The target was a META domain-containing protein from Alphaproteobacteria. Its binding site comprised an exposed strand, the methionine-rich loop that follows it and a neighbouring helix.

Target sequence: MQEGEWKVVSLGGQNVVTGSPATLLFSEDGQVSGNASCNRLVASYTVRGSEISITPGGTTMMMCPPELMEQEQKMMGLLQAVDTYRIDESGALVLGREAGKQIIARR

Starting design, a 66-residue minibinder: SFFRAARRVYERFVEEALSLPLEEAVRRARRRLRRAAREHGYVIERLPFYLFEDGRYEFEISWRPQ

This is the structural model for those sequences.
């Protein structure tokens, strides 16, 4: 999970908007950073087995088109709520257990 | 959530910047952001403000649990 930048493709069971800039990068030092759809985010994360906890600790605040602003709110809410991760058979990162509450990303 | 509250403060800042001196609008936004953080159990660590060449505004916000 820590090598390479993950492009977010699905939030809560819905595909991201066309051209979405949403990304996540997990570093070995326990920080995750990326584009939260509009603004940049910085968070801390911990992993124990398949359990993950993500705690946002920083963001930029600027305006984007409404669809990206709405997507960002959803992404930020999901990031704080996810509690598991796995890499599926296709190599996708799947954060969260319930299909309607997942973040799915590819690299 | 704090992120949603912070977004509302930013939107209000954009509106106030249309009619107030920019420094005053920034002071109000910072005060409101610190209040919103406390209400959600956080302390703001950094809150710089930037005005870009093309007229865009940006705050950077970092916080930690109280």
């Amino acid at each position: 999970m820590q090598e390479g930048e993950w492009k977010v493709v699905s939030l809560g069971g819905q595909n991201v908007v066309t051209g979405s800039p949403a990304t996540l990068l997990f570093s070995e030092d326990g920080q995750v950073s990326g584009n939260a759809s509009c603004n940049r985010l910085v968070a801390s994360y911990t992993v124990r087995g398949s359990e993950i906890s993500i705690t946002p600790g920083g963001t930029t605040m600027m305006m984007c088109p409404p669809e990206l602003m709405e997507q960002e709110q959803k992404m930020m809410g999901l990031l704080q709520a996810v509690d598991t991760y796995r890499i599926d058979e296709s190599g996708a990162l799947v954060l969260g257990r319930e299909a309607g509450k997942q973040i799915i990303a590819r690299r | 959530s704090f992120f949603r509250a912070a977004r509302r403060v930013y939107e209000r800042f954009v509106e106030e910047a249309l009619s107030l001196p920019l420094e005053e609008a920034v002071r109000r936004a910072r005060r409101r952001l610190r209040r919103a953080a406390r209400e959600h159990g956080y302390v703001i660590e950094r809150l710089p403000f930037y005005l870009f060449e093309d007229g865009r505004y940006e705050f950077e916000i970092s916080w930690r649990p109280q």

Every structure and every effect on binding described here was computed, not measured. Each mutant was built from the baseline, the best design so far, and compared with it.

At the outset, the binder's third strand lay along the target strand, with binder F59, I61 and W63 making backbone hydrogen bonds to target M61, T59 and G57, respectively. The binder's first helix brought F3, R4 and R7 against the target helix, and Y10 against target M61, M62 and M63.

The replacement E60->I, in the binder's third strand, greatly reduced predicted binding. The glutamate had only grazed target T59 and T60, yet the mutant could not be placed on the target with confidence. Such marginal contacts did not explain so large an effect.

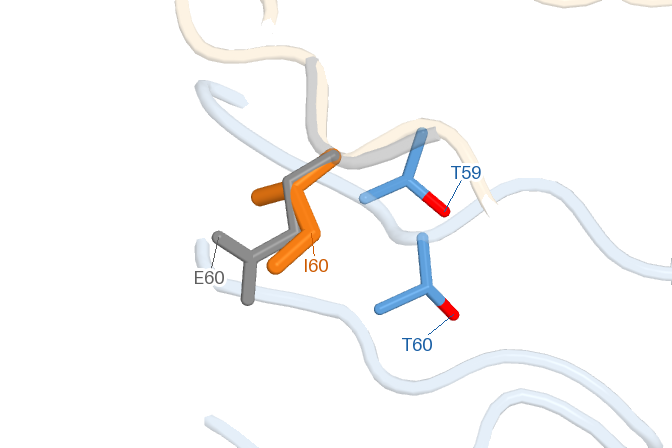
E60->I beside target T59 and T60, with the old side chain in gray, the new one in orange and target residues in blue. In every panel, a dashed line is a polar contact in that particular model; some don't hold up in repeat predictions, and the text doesn't count them.

A mutant combining R7->W, I61->H and W63->Y ranked far lower, and no reliable complex emerged. Binder R7 had leaned on target M69 and hydrogen-bonded to its backbone, I61 had rested on target T59, and W63 had covered target P56 through T59. With both the helix and the strand altered, no single replacement could be blamed.

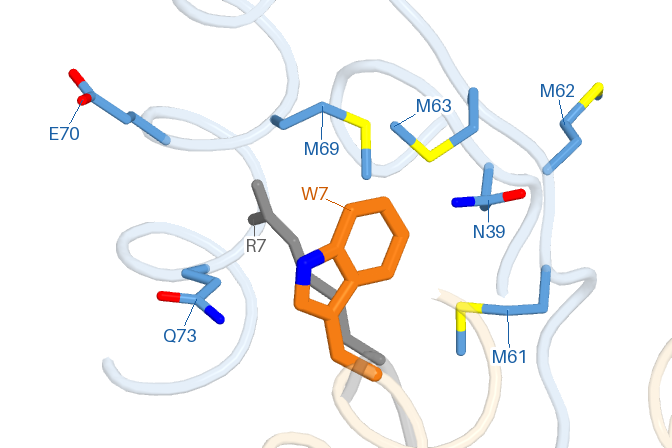
R7->W, with the mutant laid onto the earlier design's pose, near target N39, M61, M62, M63, M69, E70 and Q73.

With E60->L, the binder was predicted to bind much more weakly. Leucine brushed target T59 and T60 as lightly as glutamate had, so the contacts again offered no explanation. The baseline remained the starting design.

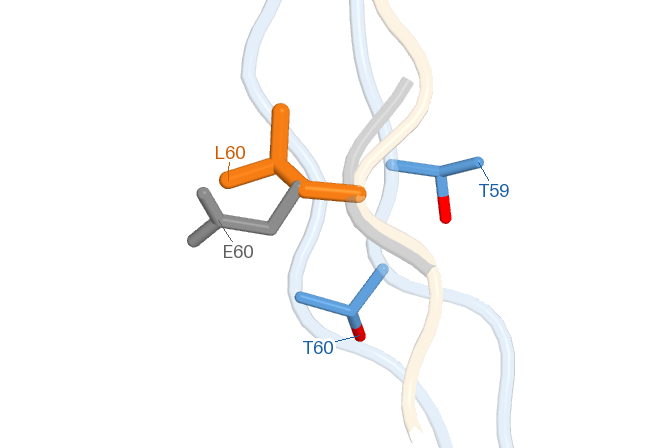
E60->L next to target T59 and T60.

W63->Q, near the end of the binder's third strand, was expected to reduce affinity sharply. Glutamine kept the backbone hydrogen bond and packing with target G57, but lost the hydrogen bond to the backbone of target P56 and the wider coverage of that stretch. Binder F3 also left target T59, although F59 gained contact with target M61. Glycines leave the backbone exposed, which probably suited the broad, flat indole of tryptophan.

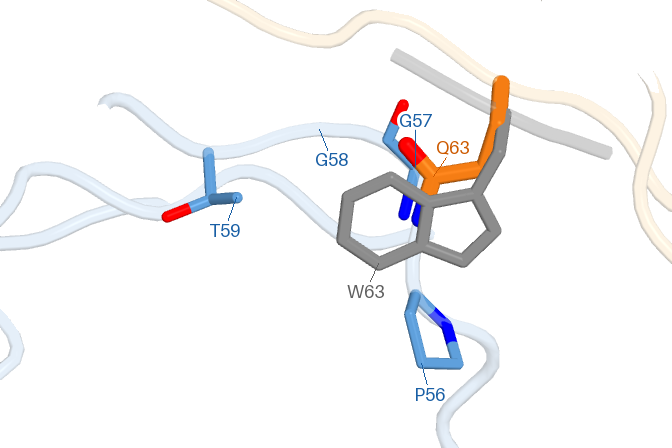
W63->Q against target P56, G57, G58 and T59.

Predicted binding was also reduced by W63->L. Only the backbone hydrogen bond to target G57 survived at this position, while binder F3 gained target P56 and lost target M61 and E72. Hydrophobicity alone seemed insufficient, since leucine has neither the ring surface nor the side-chain NH of tryptophan.

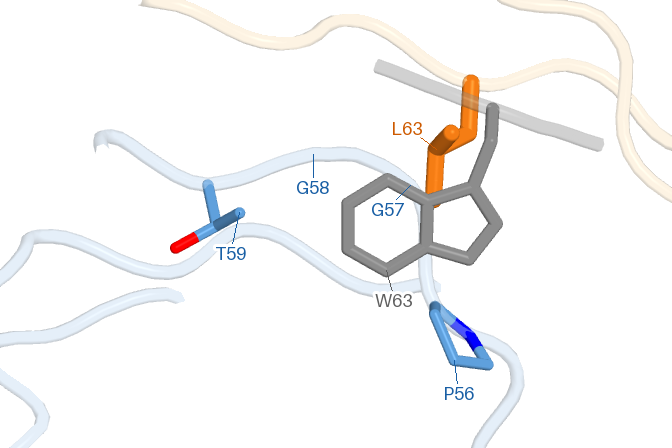
W63->L alongside target P56, G57, G58 and T59.

The W63->N mutant ranked far below the baseline, and its position on the target was uncertain. Asparagine can donate a hydrogen bond, but it was presumably too small to span target P56 through T59. Tryptophan stayed in place.

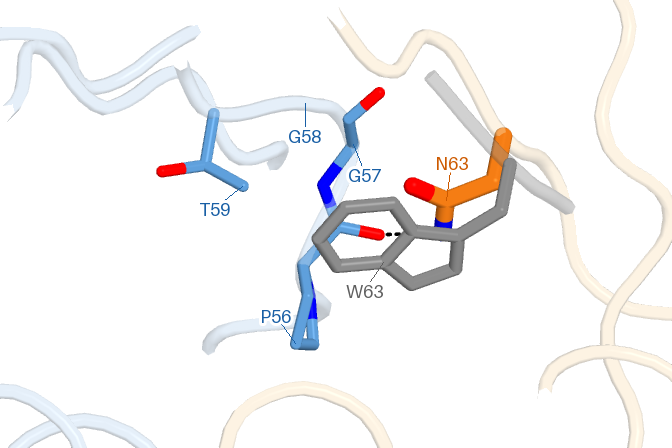
W63->N, shown with target P56, G57, G58 and T59.

F59->Y, earlier in the same binder strand, caused a large drop in predicted affinity. Tyrosine preserved the backbone hydrogen bond to target M61 and added packing against it, while binder E58 lost contact with target T60. The extra hydroxyl may have been hard to accommodate, though these modest shifts did not account for the size of the drop.

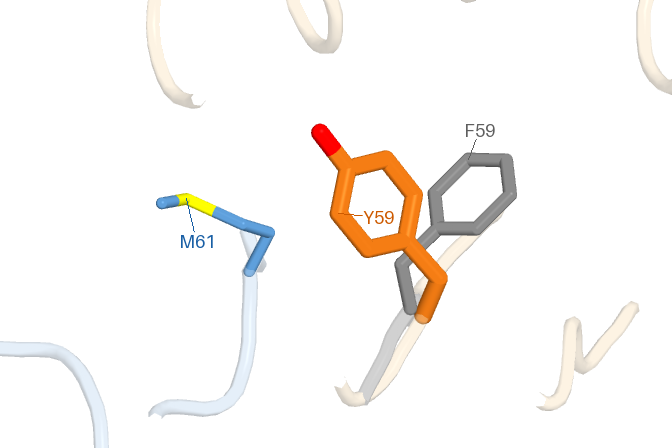
F59->Y beside target M61.

The binder carrying E58->N was predicted to bind more weakly. Glutamate had rested on target T60, whereas the shorter, neutral asparagine lay against target M62. Binder F52 also reached target M62, and F59 reached target M61, but these additions did not translate into a higher rank.

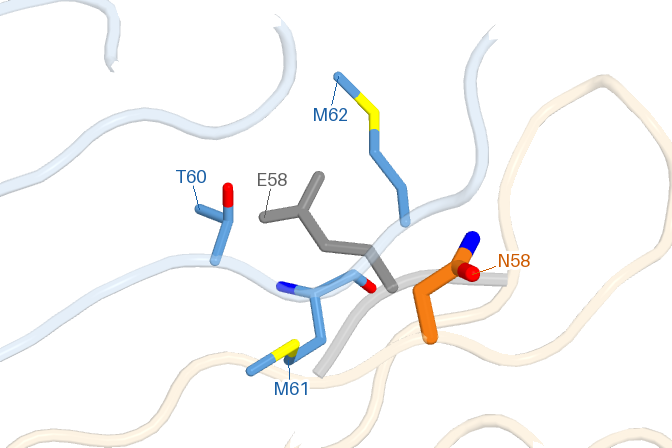
E58->N among target T60, M61 and M62.

I61->M lowered predicted binding. The backbone hydrogen bond to target T59 held, but the side chain moved from that threonine to target M61. Binder Y10, E11 and L33 picked up contacts with target M61 or M63, while F3 lost target T59 and M61. Isoleucine's branched side chain favors strand geometry and may have supported this region better than flexible methionine.

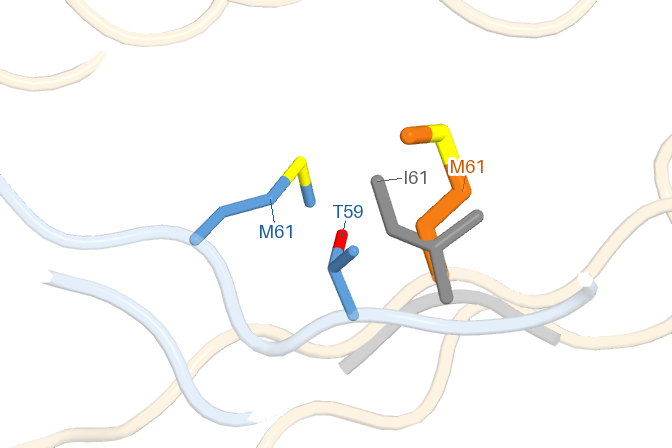
Binder I61->M near target T59 and M61.

Together, E58->Q, F59->M and I61->F ranked below the baseline. Binder Q58 touched target T60 and M62, the new M59 and F61 both packed against target M61, and their backbone hydrogen bonds persisted. Binder F3, however, lost target T59. Broader contact along the strand was evidently not enough, and the individual effects could not be separated.

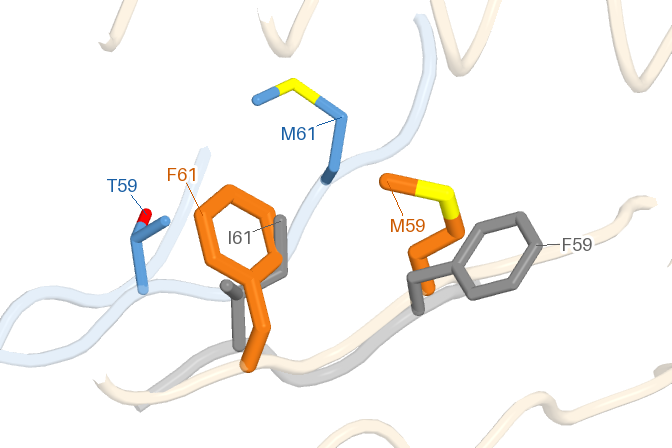
Binder I61->F and F59->M with target T59 and M61.

R4->L, in the binder's first helix, improved predicted binding. Both arginine and leucine lay against target Q73, so the partner did not change. Leucine suits a helix and may have provided the same packing without bringing a flexible, charged group into the interface. This mutant became the baseline.

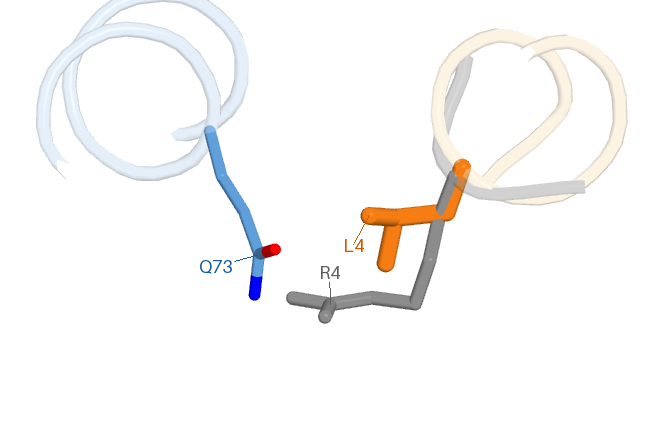
R4->L against target Q73.

Predicted binding was essentially unchanged by F3->Y, next door in that helix. Tyrosine retained target M61, E72 and M76, added a hydrogen bond to target E72 and contact with Q73, and gave up target T59. The gains and the loss may have cancelled, as a new hydrogen bond must also repay the cost of displacing water. The baseline kept phenylalanine.

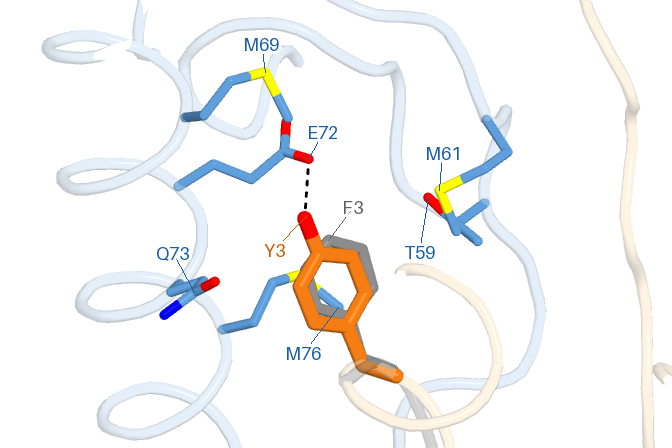
F3->Y surrounded by target T59, M61, M69, E72, Q73 and M76.

Y10->F, farther along the binder's first helix, was expected to enhance affinity. The ring sat against target M61, M62 and M63 both before and after. These methionines offer a largely nonpolar surface, so removing the hydroxyl plausibly avoided burying a polar group. F10 joined L4 in the baseline.

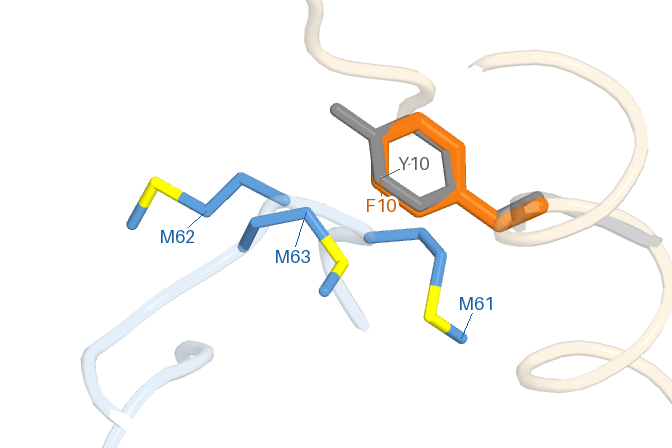
Y10->F facing target M61, M62 and M63.

With F10->H, the mutant ranked far lower. Histidine met the same target methionines, but binder F3 lost target M61 and E58 lost target M62, while F59 gained target M61. The smaller, more polar ring probably matched this surface poorly, consistent with the advantage of phenylalanine over tyrosine.

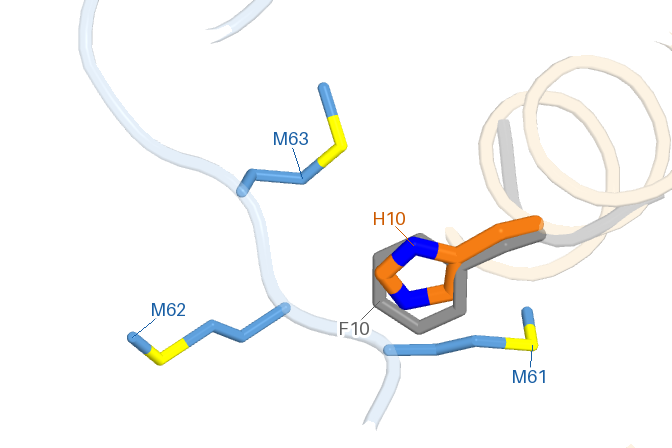
F10->H at target M61, M62 and M63.

The combination of S1->V, F3->L and F59->W was predicted to bind far more weakly. At the binder's N-terminus, valine scarcely reached target Q80, just like serine. Binder L3 kept target T59 and M76 but traded M61 and E72 for target L41, P56 and Q80. Binder W59 retained the backbone hydrogen bond to target M61 and packed against it. Losing the ring at position 3 or enlarging the one at 59 could have contributed, but neither was tested alone.

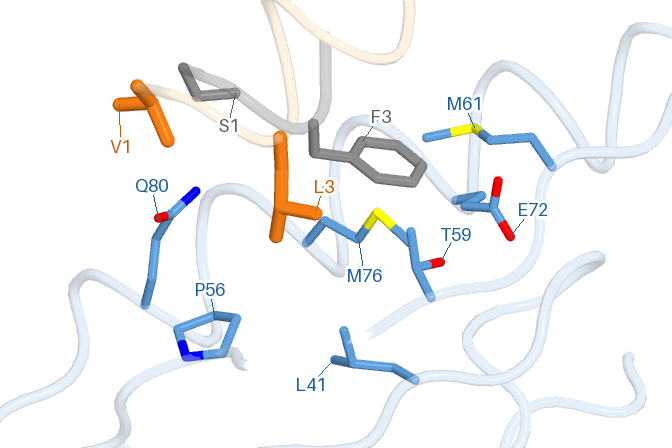
F3->L and S1->V with target L41, P56, T59, M61, E72, M76 and Q80.

A mutant with F3->W, V26->I and F59->M was predicted to bind more tightly and became the baseline. Binder W3 kept target T59, M61, E72 and M76 and extended to Q73. Binder M59 packed on target M61 while preserving their backbone hydrogen bond, and position 26, in the second helix, made no lasting target contact before or after.

Elsewhere, binder R7 gained target M61 and E11 gained target M63, while E58 lost target T60 and I61 lost its packing on target T59 and M61. The larger ring may have bridged the target's strand and helix better, but the credit belonged to the set. F59->M had, after all, also appeared in a mutant that ranked lower.

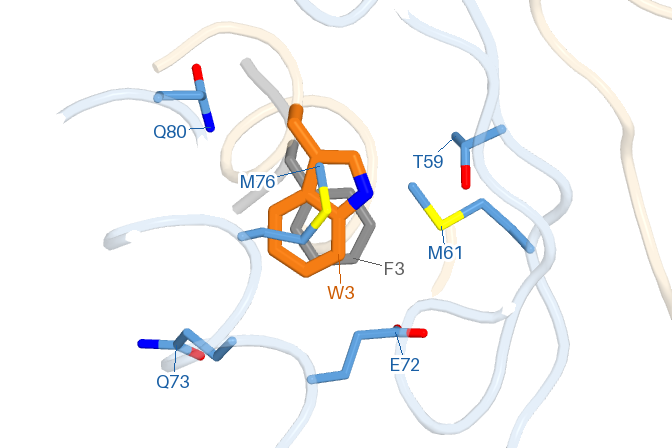
F3->W among target T59, M61, E72, Q73, M76 and Q80.

L22->I left predicted binding about where it was. Neither residue made sustained contact with the target from this position in the binder's second helix, so a neutral result for a conservative replacement was reasonable. It was not carried forward.

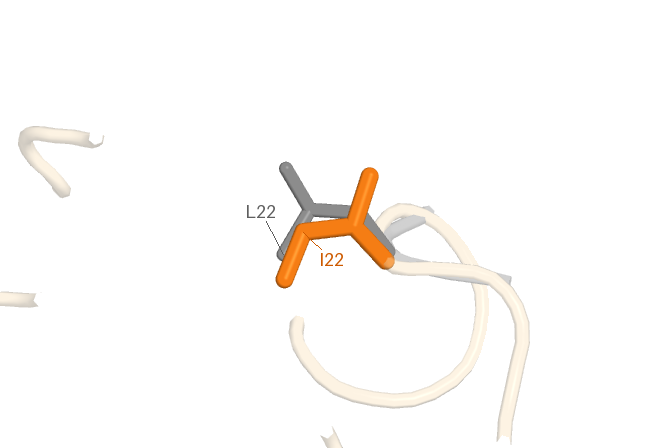
L22->I, with no target residue close enough to be drawn.

E60->I, now made on the current baseline, ranked about the same as that baseline and was not kept. Isoleucine, like glutamate, only skimmed target T59 and T60. The same replacement had greatly reduced predicted binding in the starting design, so its effect depended on the rest of the binder, perhaps because the revised interface was more tolerant.

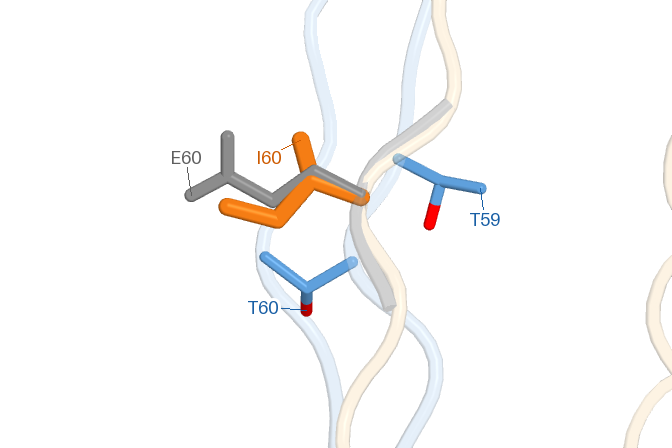
E60->I in the current baseline, beside target T59 and T60.

E58->D strongly reduced predicted affinity. Glutamate had packed on target M62, whereas aspartate hardly reached target M61 or M62. Binder R7 switched its hydrogen bond from the backbone of target M69 to that of M62, and E11 lost target M63, although E60 gained target T60. Aspartate kept the charge but, like asparagine, was shorter, suggesting that reach mattered here.

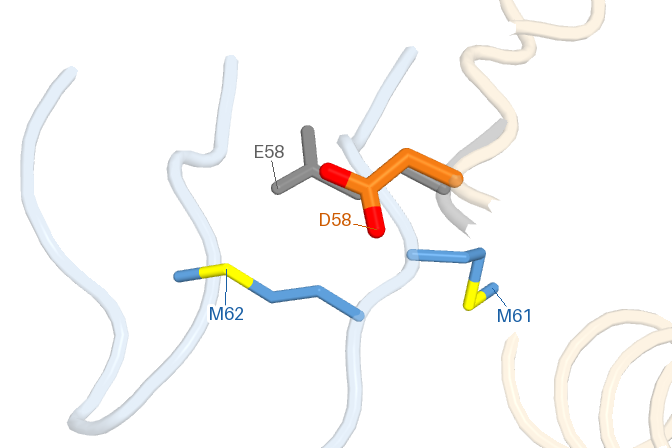
E58->D near target M61 and M62.

The best design overall carried F3->W, R4->L, Y10->F, V26->I and F59->M. It ranked far above the starting design, and its interface was predicted with confidence.

Final sequence: SFWLAARRVFERFVEEALSLPLEEAIRRARRRLRRAAREHGYVIERLPFYLFEDGRYEMEISWRPQ

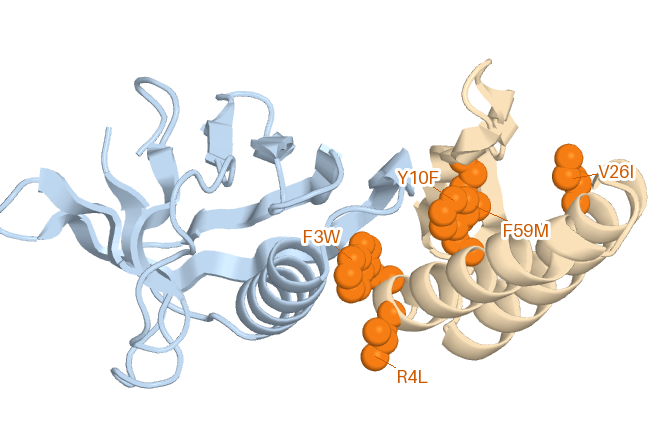
The whole final complex, with the target in pale blue, the binder in pale orange and side chains that differ from the start as orange spheres.

Against this target, the predictions favored a binder strand paired through its backbone with target G57, T59 and M61. That strand needed tryptophan at binder position 63 to cover target P56 through T59, and did best with isoleucine at 61 and glutamate at 58, the latter against target M62. Methionine at binder position 59 fitted against target M61, though its own contribution was never isolated.

On the binder's first helix, the predictions favored an aromatic ring at position 3 spanning the target's strand and helix, leucine at 4 against target Q73, and a nonpolar phenylalanine at 10 against target M61 through M63. Binder R7, holding target M69, and E11, touching target M63, completed the interface. The changes to avoid were smaller side chains at binder positions 58 and 63, polar rings at 10, tyrosine at 59 and methionine at 61, while hydrophobic replacements at 60 brought no predicted benefit.